A phenylalanine, set among leucines and a methionine on a largely helical surface, marks this site on a metalloregulator of the ArsR/SmtB transcription factor family from Ectobacillus ponti. The binder was a nanobody, numbered here sequentially along its chain. All structures and binding outcomes were computed, and none was measured.

Target sequence: MAISKERFEEVADQLRVLSHPTRLQIMSLLFQNEKMNVSTIHATLDIPQSTASQHISKLKSAGLVQGTRDGLEILYEVNKENVQELKQAIQKAS

Starting nanobody: EVQLLESGGGLVQPGGSLRLSCAASGRTFSYHGEGWFRQAPGKGREFVATITRFLELTYYGDSVKGRFTISRDNSKNTAYLQMNSLRAEDTAVYYCAAGSPRSLGRLDEGEARYWGQGTQVTVSS

At the start, the nanobody's CDR2 covered a hydrophobic patch running from the target's Leu18, Leu24, Met27 and Phe31 to Leu86 and Ile90. CDR1 reached toward the target's Leu29, Gln32 and Thr44, and CDR3 met its Leu24. Each mutant was compared with the parent, the best design up to that point.

With Glu56→Asp in CDR2, predicted binding was weaker. The glutamate had lain against the target's Lys87 and formed a salt bridge with it, whereas the mutant could not be placed reliably. Aspartate keeps the charge but is a carbon shorter, so it may have lacked the reach.

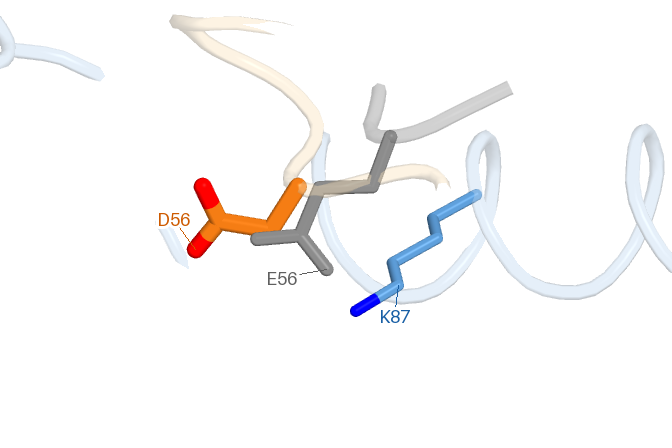
Glu56→Asp beside the target's Lys87, with the old side chain in gray, the new one in orange and target residues in blue. Each close-up shows one of several predicted models, with close polar atoms joined by dashes; a bond that most other predictions lack is treated as absent in the text.

Phe54→Glu, also in CDR2, was expected to make a much weaker binder. The ring had rested on the target's Leu24, Met27 and Phe31, and no dependable complex emerged without it. A carboxylate is probably costly to bury among such nonpolar side chains.

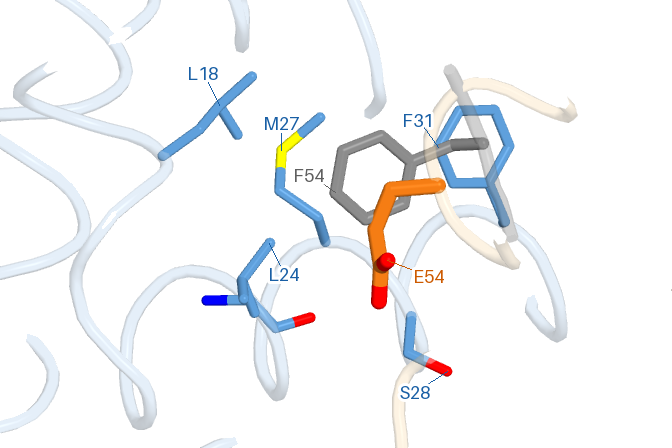
Phe54→Glu among the target's Leu24, Met27 and Phe31.

Pairing Phe54→Tyr with Leu104→Phe in CDR3 left predicted binding far weaker. Both original residues had touched the target's Leu24, and the mutant's position was uncertain. Either enlarged side chain could have crowded that area.

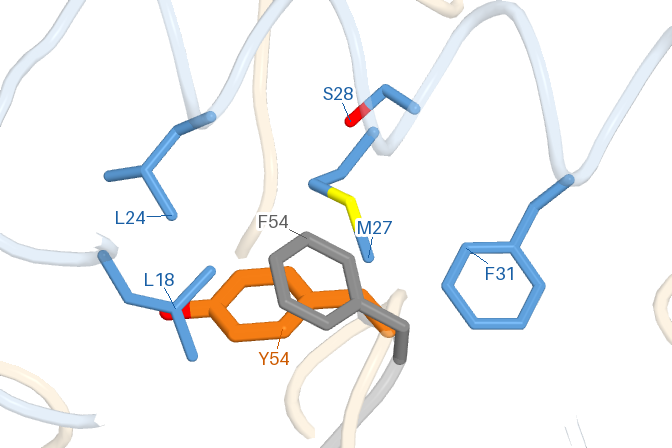
Phe54→Tyr with the target's Leu24, Met27 and Phe31.

The Leu55→Gly mutant was expected to be a much weaker binder. This CDR2 leucine had nestled against the target's Leu18, Leu86 and Lys87, and the mutant had no trustworthy binding mode. Glycine presumably left that surface uncovered and may have loosened the loop.

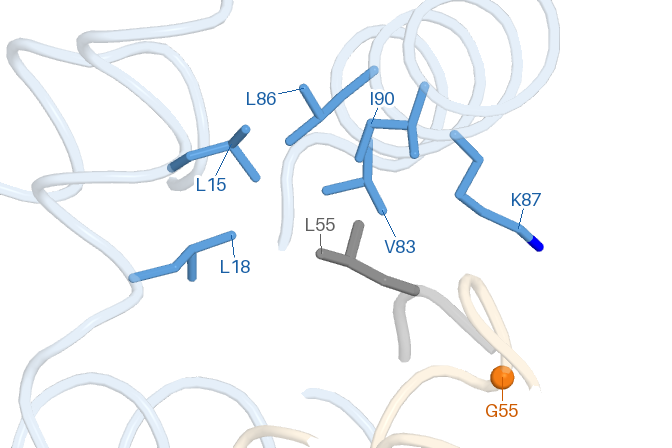
Leu55→Gly, laid onto the parent's pose, near the target's Leu18, Leu86 and Lys87.

For Ser30→Thr in CDR1 together with Leu104→Val, predicted binding was weaker. The serine had only grazed the target's Gln25, while the leucine had leaned on Leu24. The mutant did not dock convincingly, and the effects of the two mutations could not be separated.

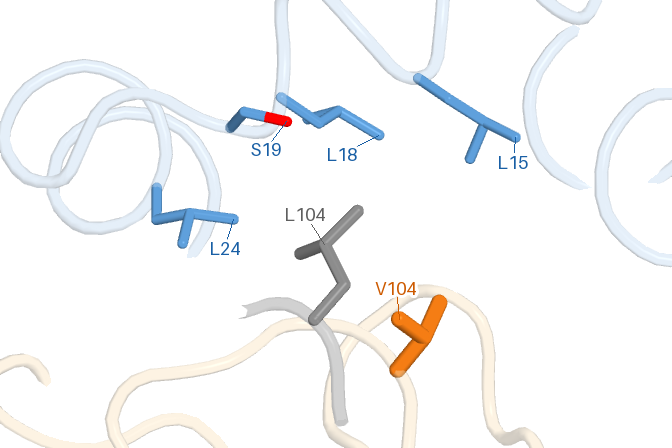
Leu104→Val near the target's Leu18, Ser19 and Leu24.

Phe54→Tyr by itself gave much weaker predicted binding. A clear fit against the target's Leu24, Met27 and Phe31 gave way to an uncertain placement. Tyrosine adds only a hydroxyl, which suggests that the patch had no room or no partner for a polar tip. This mutation was enough to account for the earlier result with Leu104→Phe.

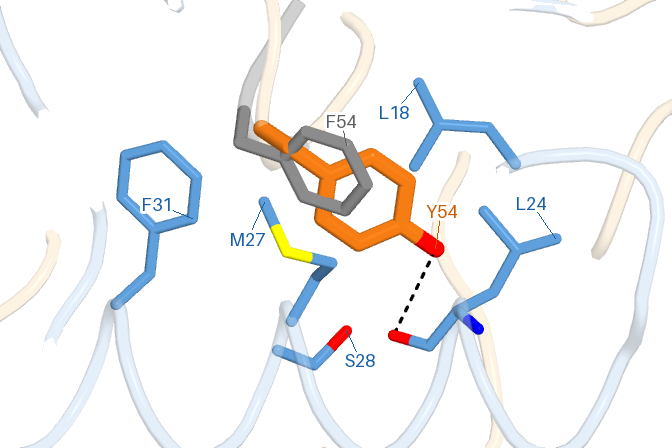
Phe54→Tyr beside the target's Met27, Ser28 and Phe31.

Phe29→Arg in CDR1 was expected to produce a stronger binder, and this mutant became the parent. The phenylalanine had covered the target's Ser28, Leu29, Thr44 and Leu45, of which arginine kept Leu29 and Thr44. The nanobody also shifted, bringing its His32 against the target's Gln25, Arg53 against Gln32 and Phe54 against Val83. It gave up the hydrogen bond from its Thr28 to Gln32 and the salt bridge from its Glu56 to Lys87. Removing the rigid ring may have let the loops settle better.

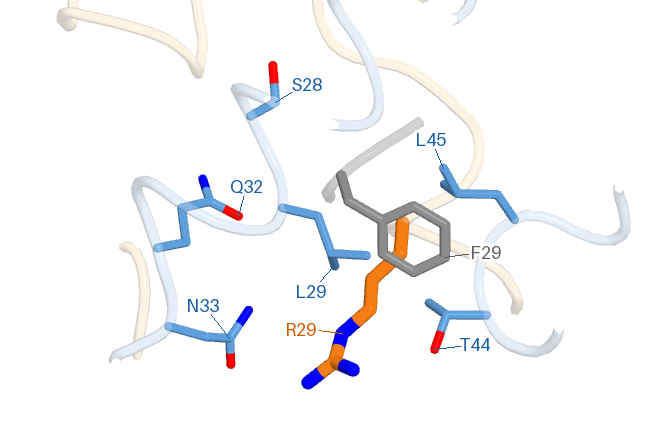
Phe29→Arg near the target's Ser28, Leu29, Thr44 and Leu45.

Leu104→Val, now on its own, made predicted binding much weaker. The leucine had still been in contact with the target's Leu24, but the valine mutant had no reliable orientation. Valine is shorter and branches nearer the backbone, so it probably could not span the gap.

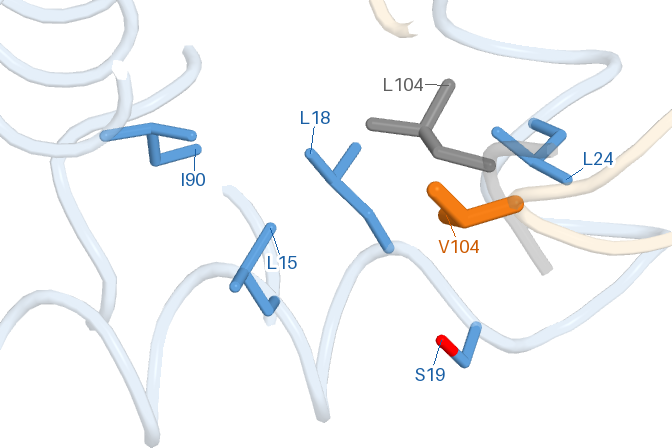
Leu104→Val with the target's Leu18, Leu24 and Ile90.

After Arg27→Gln in CDR1, predicted binding was essentially unchanged, and the parent was kept. The arginine had only skimmed the target's Thr44 and Asp46, and glutamine made no lasting contact. Despite the nearby acid, the positive charge seemed to contribute little.

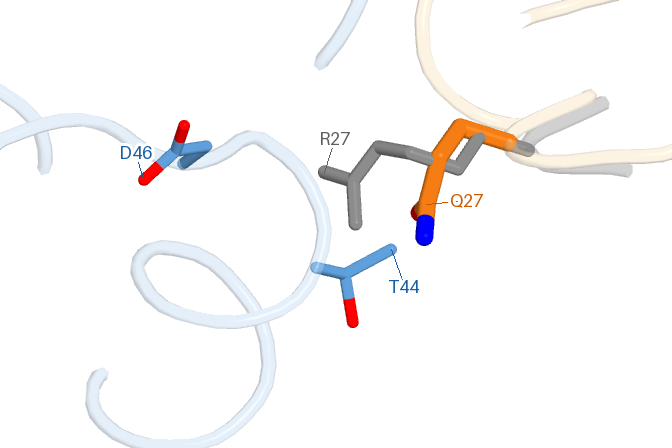
Arg27→Gln near the target's Thr44 and Asp46.

The CDR1 mutant His32→Val was expected to be a stronger binder and took over as the parent. Valine met the target's Leu24 and Gln25 just as histidine had, while the nanobody's Arg53 lost touch with Gln32. The contacts alone did not explain the gain, though a compact nonpolar group may sit more easily against this helix than a polar ring.

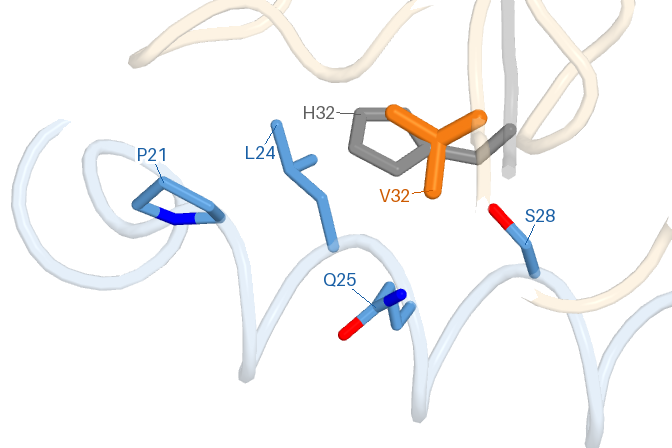
His32→Val beside the target's Leu24, Gln25 and Ser28.

When Arg27→Trp was combined with Phe54→Lys, predicted binding was far weaker. Arg27 had been marginal, near the target's Leu45 and Asp46, whereas Phe54 had been seated among Leu18, Met27, Phe31 and Val83. No credible complex was found. A charge in that hydrophobic patch was the likelier cause, although the tryptophan was never tested alone.

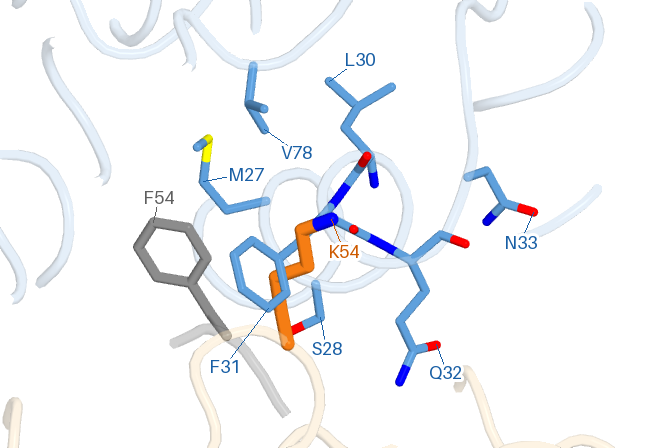
Phe54→Lys, laid onto the parent's pose, near the target's Met27, Phe31 and Gln32.

Glu56→Asp along with Ser100→Thr in CDR3 gave stronger predicted binding, and both were carried into the new parent. Residue 56 stayed peripheral, brushing the target's Phe31 before and both Phe31 and Lys87 afterward. Ser100 had hardly reached the target's Gln25, but threonine settled against Pro21, and the nanobody's Val32 gained contact with Ser28. Threonine's extra methyl plausibly suited the proline ring, and shortening residue 56 may have cost less with its salt bridge already gone. Neither mutation was isolated in this parent, so the credit belonged to the pair.

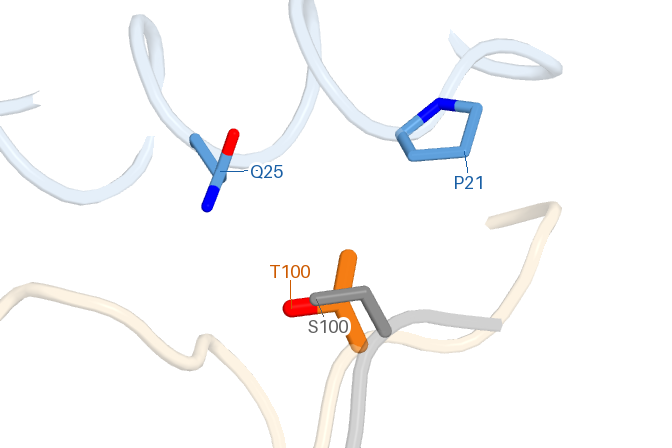
Ser100→Thr with the target's Pro21 and Gln25.

Arg29→Gly left predicted binding about the same and was not adopted. The arginine's contacts with the target's Leu29 and Thr44 were replaced by a faint approach to Leu45. The earlier gain at this position therefore probably owed more to losing phenylalanine than to acquiring arginine.

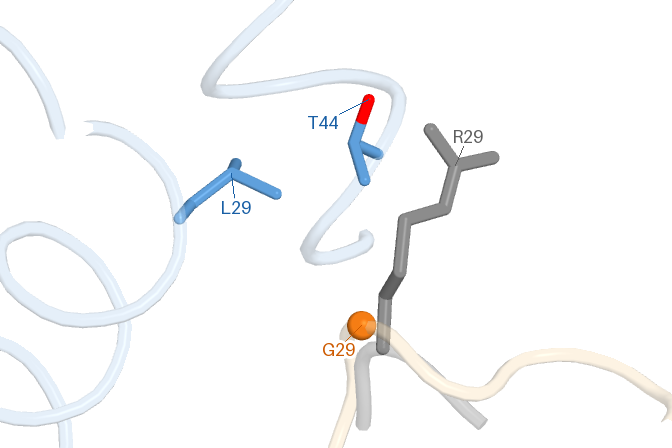
Arg29→Gly near the target's Leu29 and Thr44.

A mutant carrying both Arg29→Gly and Phe54→Val was expected to be a much weaker binder. Glycine again made only glancing contact, this time with the target's Leu29 and Gln32. Compared with Phe54, valine kept the target's Met27 and Phe31 and picked up Leu24 and Ser28, but lost Leu18 and Val83. The nanobody's Val32 also came away from Ser28. Since the glycine alone had been neutral, the loss pointed to Phe54→Val, whose side chain was nonpolar but apparently too small to fill the space.

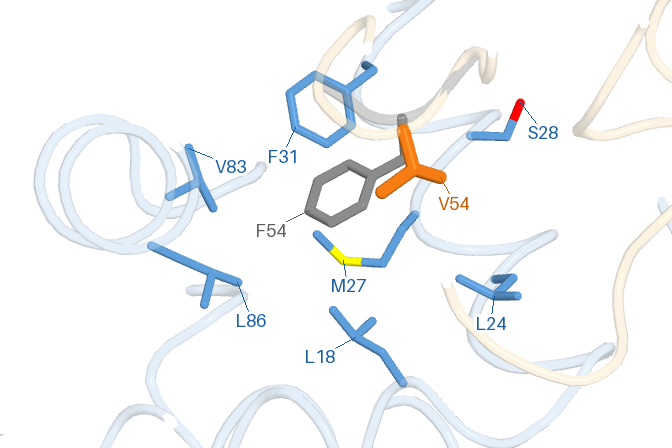
Phe54→Val among the target's Leu18, Met27, Phe31 and Val83.

Predicted binding for Phe54→Tyr plus Arg102→Leu in CDR3 was much weaker. In the parent, Phe54 had occupied its hydrophobic patch and Arg102 had formed a backbone-to-backbone hydrogen bond with the target's His20. The mutant's placement was unreliable. Tyrosine alone had been damaging in the starting design, so little could be concluded about the leucine.

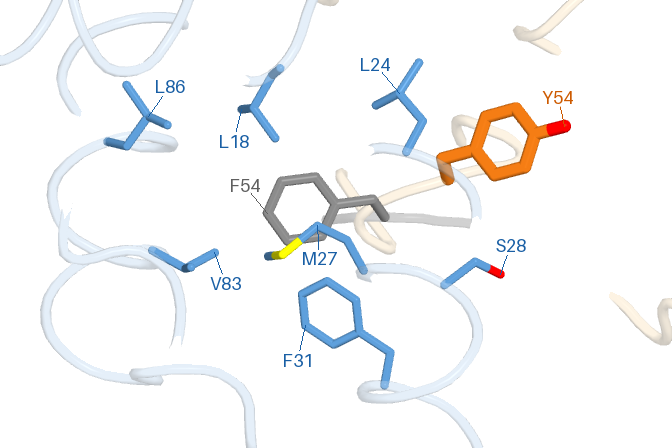
Phe54→Tyr with the target's Leu18, Met27, Phe31 and Val83.

Leu57→Thr in CDR2 was expected to yield a far weaker binder. The leucine had lain across the target's Lys87 and Ile90, and the mutant had no well-defined fit. A shorter, more polar residue probably could not cover the isoleucine and the lysine's hydrocarbon stem.

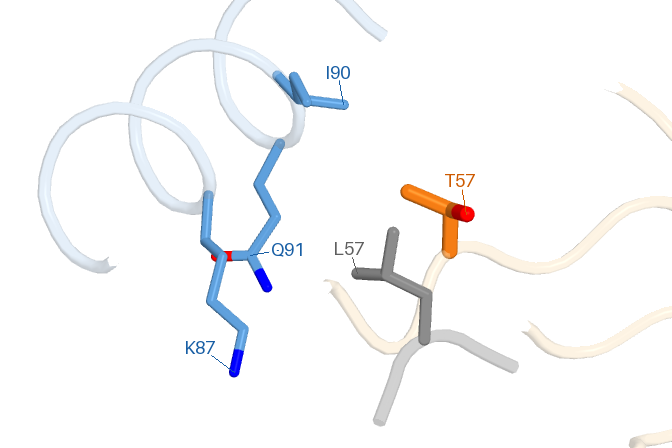
Leu57→Thr beside the target's Lys87 and Ile90.

With Val32→Gln, predicted binding was much weaker. Glutamine kept valine's contacts with the target's Leu24 and Gln25 and formed a hydrogen bond to Ser28, while the nanobody's Phe54 gained Leu24 and Ser28. However, the nanobody lost the backbone hydrogen bond from Ser30 to the target's Gln25, as well as the contacts of Leu55 with Phe31 and Thr100 with Pro21. The longer polar side chain seemed to disturb its neighbors more than the new bond could repay.

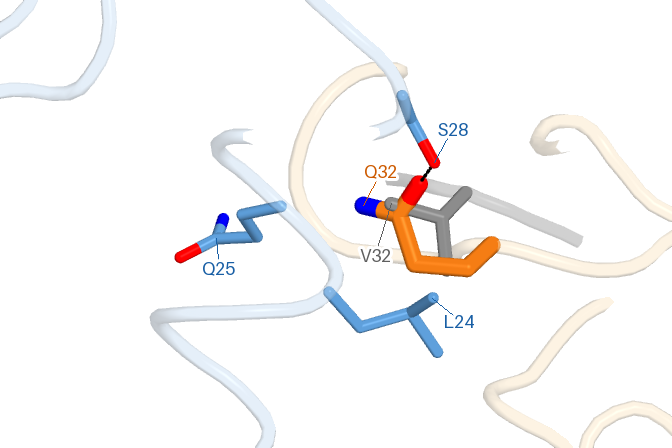
Val32→Gln with the target's Leu24, Gln25 and Ser28.

The best design overall carried Phe29→Arg, His32→Val, Glu56→Asp and Ser100→Thr. Its modelled interface was well defined, and it was expected to be a much stronger binder than the starting nanobody.

Final nanobody: EVQLLESGGGLVQPGGSLRLSCAASGRTRSYVGEGWFRQAPGKGREFVATITRFLDLTYYGDSVKGRFTISRDNSKNTAYLQMNSLRAEDTAVYYCAAGTPRSLGRLDEGEARYWGQGTQVTVSS

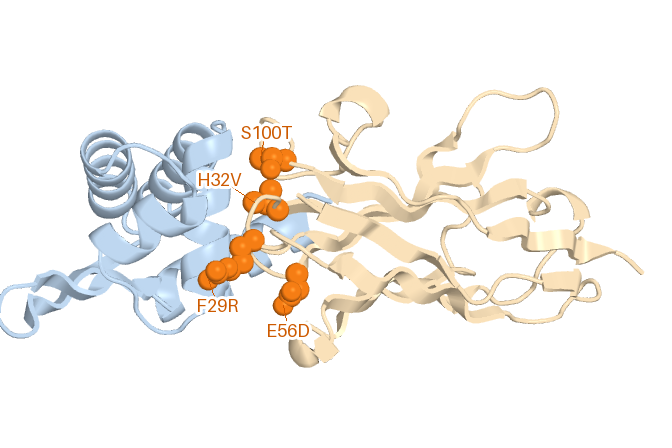
The whole final complex, with the target in pale blue, the nanobody in pale orange and the side chains that differ from the start as orange spheres.

Above all, the predictions favored an intact hydrophobic CDR2. They called for phenylalanine at nanobody position 54, against the target's Leu18, Met27, Phe31 and Val83, with leucines at 55 and 57 covering the helix from Val83 to Ile90. They also favored leucine at 104 and a compact valine at 32, both meeting the target's Leu24. Threonine at 100, against the target's Pro21, was supported only together with aspartate at 56. Nanobody positions 27 and 29 were more forgiving, although 29 did better without its phenylalanine. The changes to avoid were a charge, a hydroxyl or a small side chain at 54, shorter residues at 55, 57 or 104, and a long polar residue at 32, even one that offered a hydrogen bond.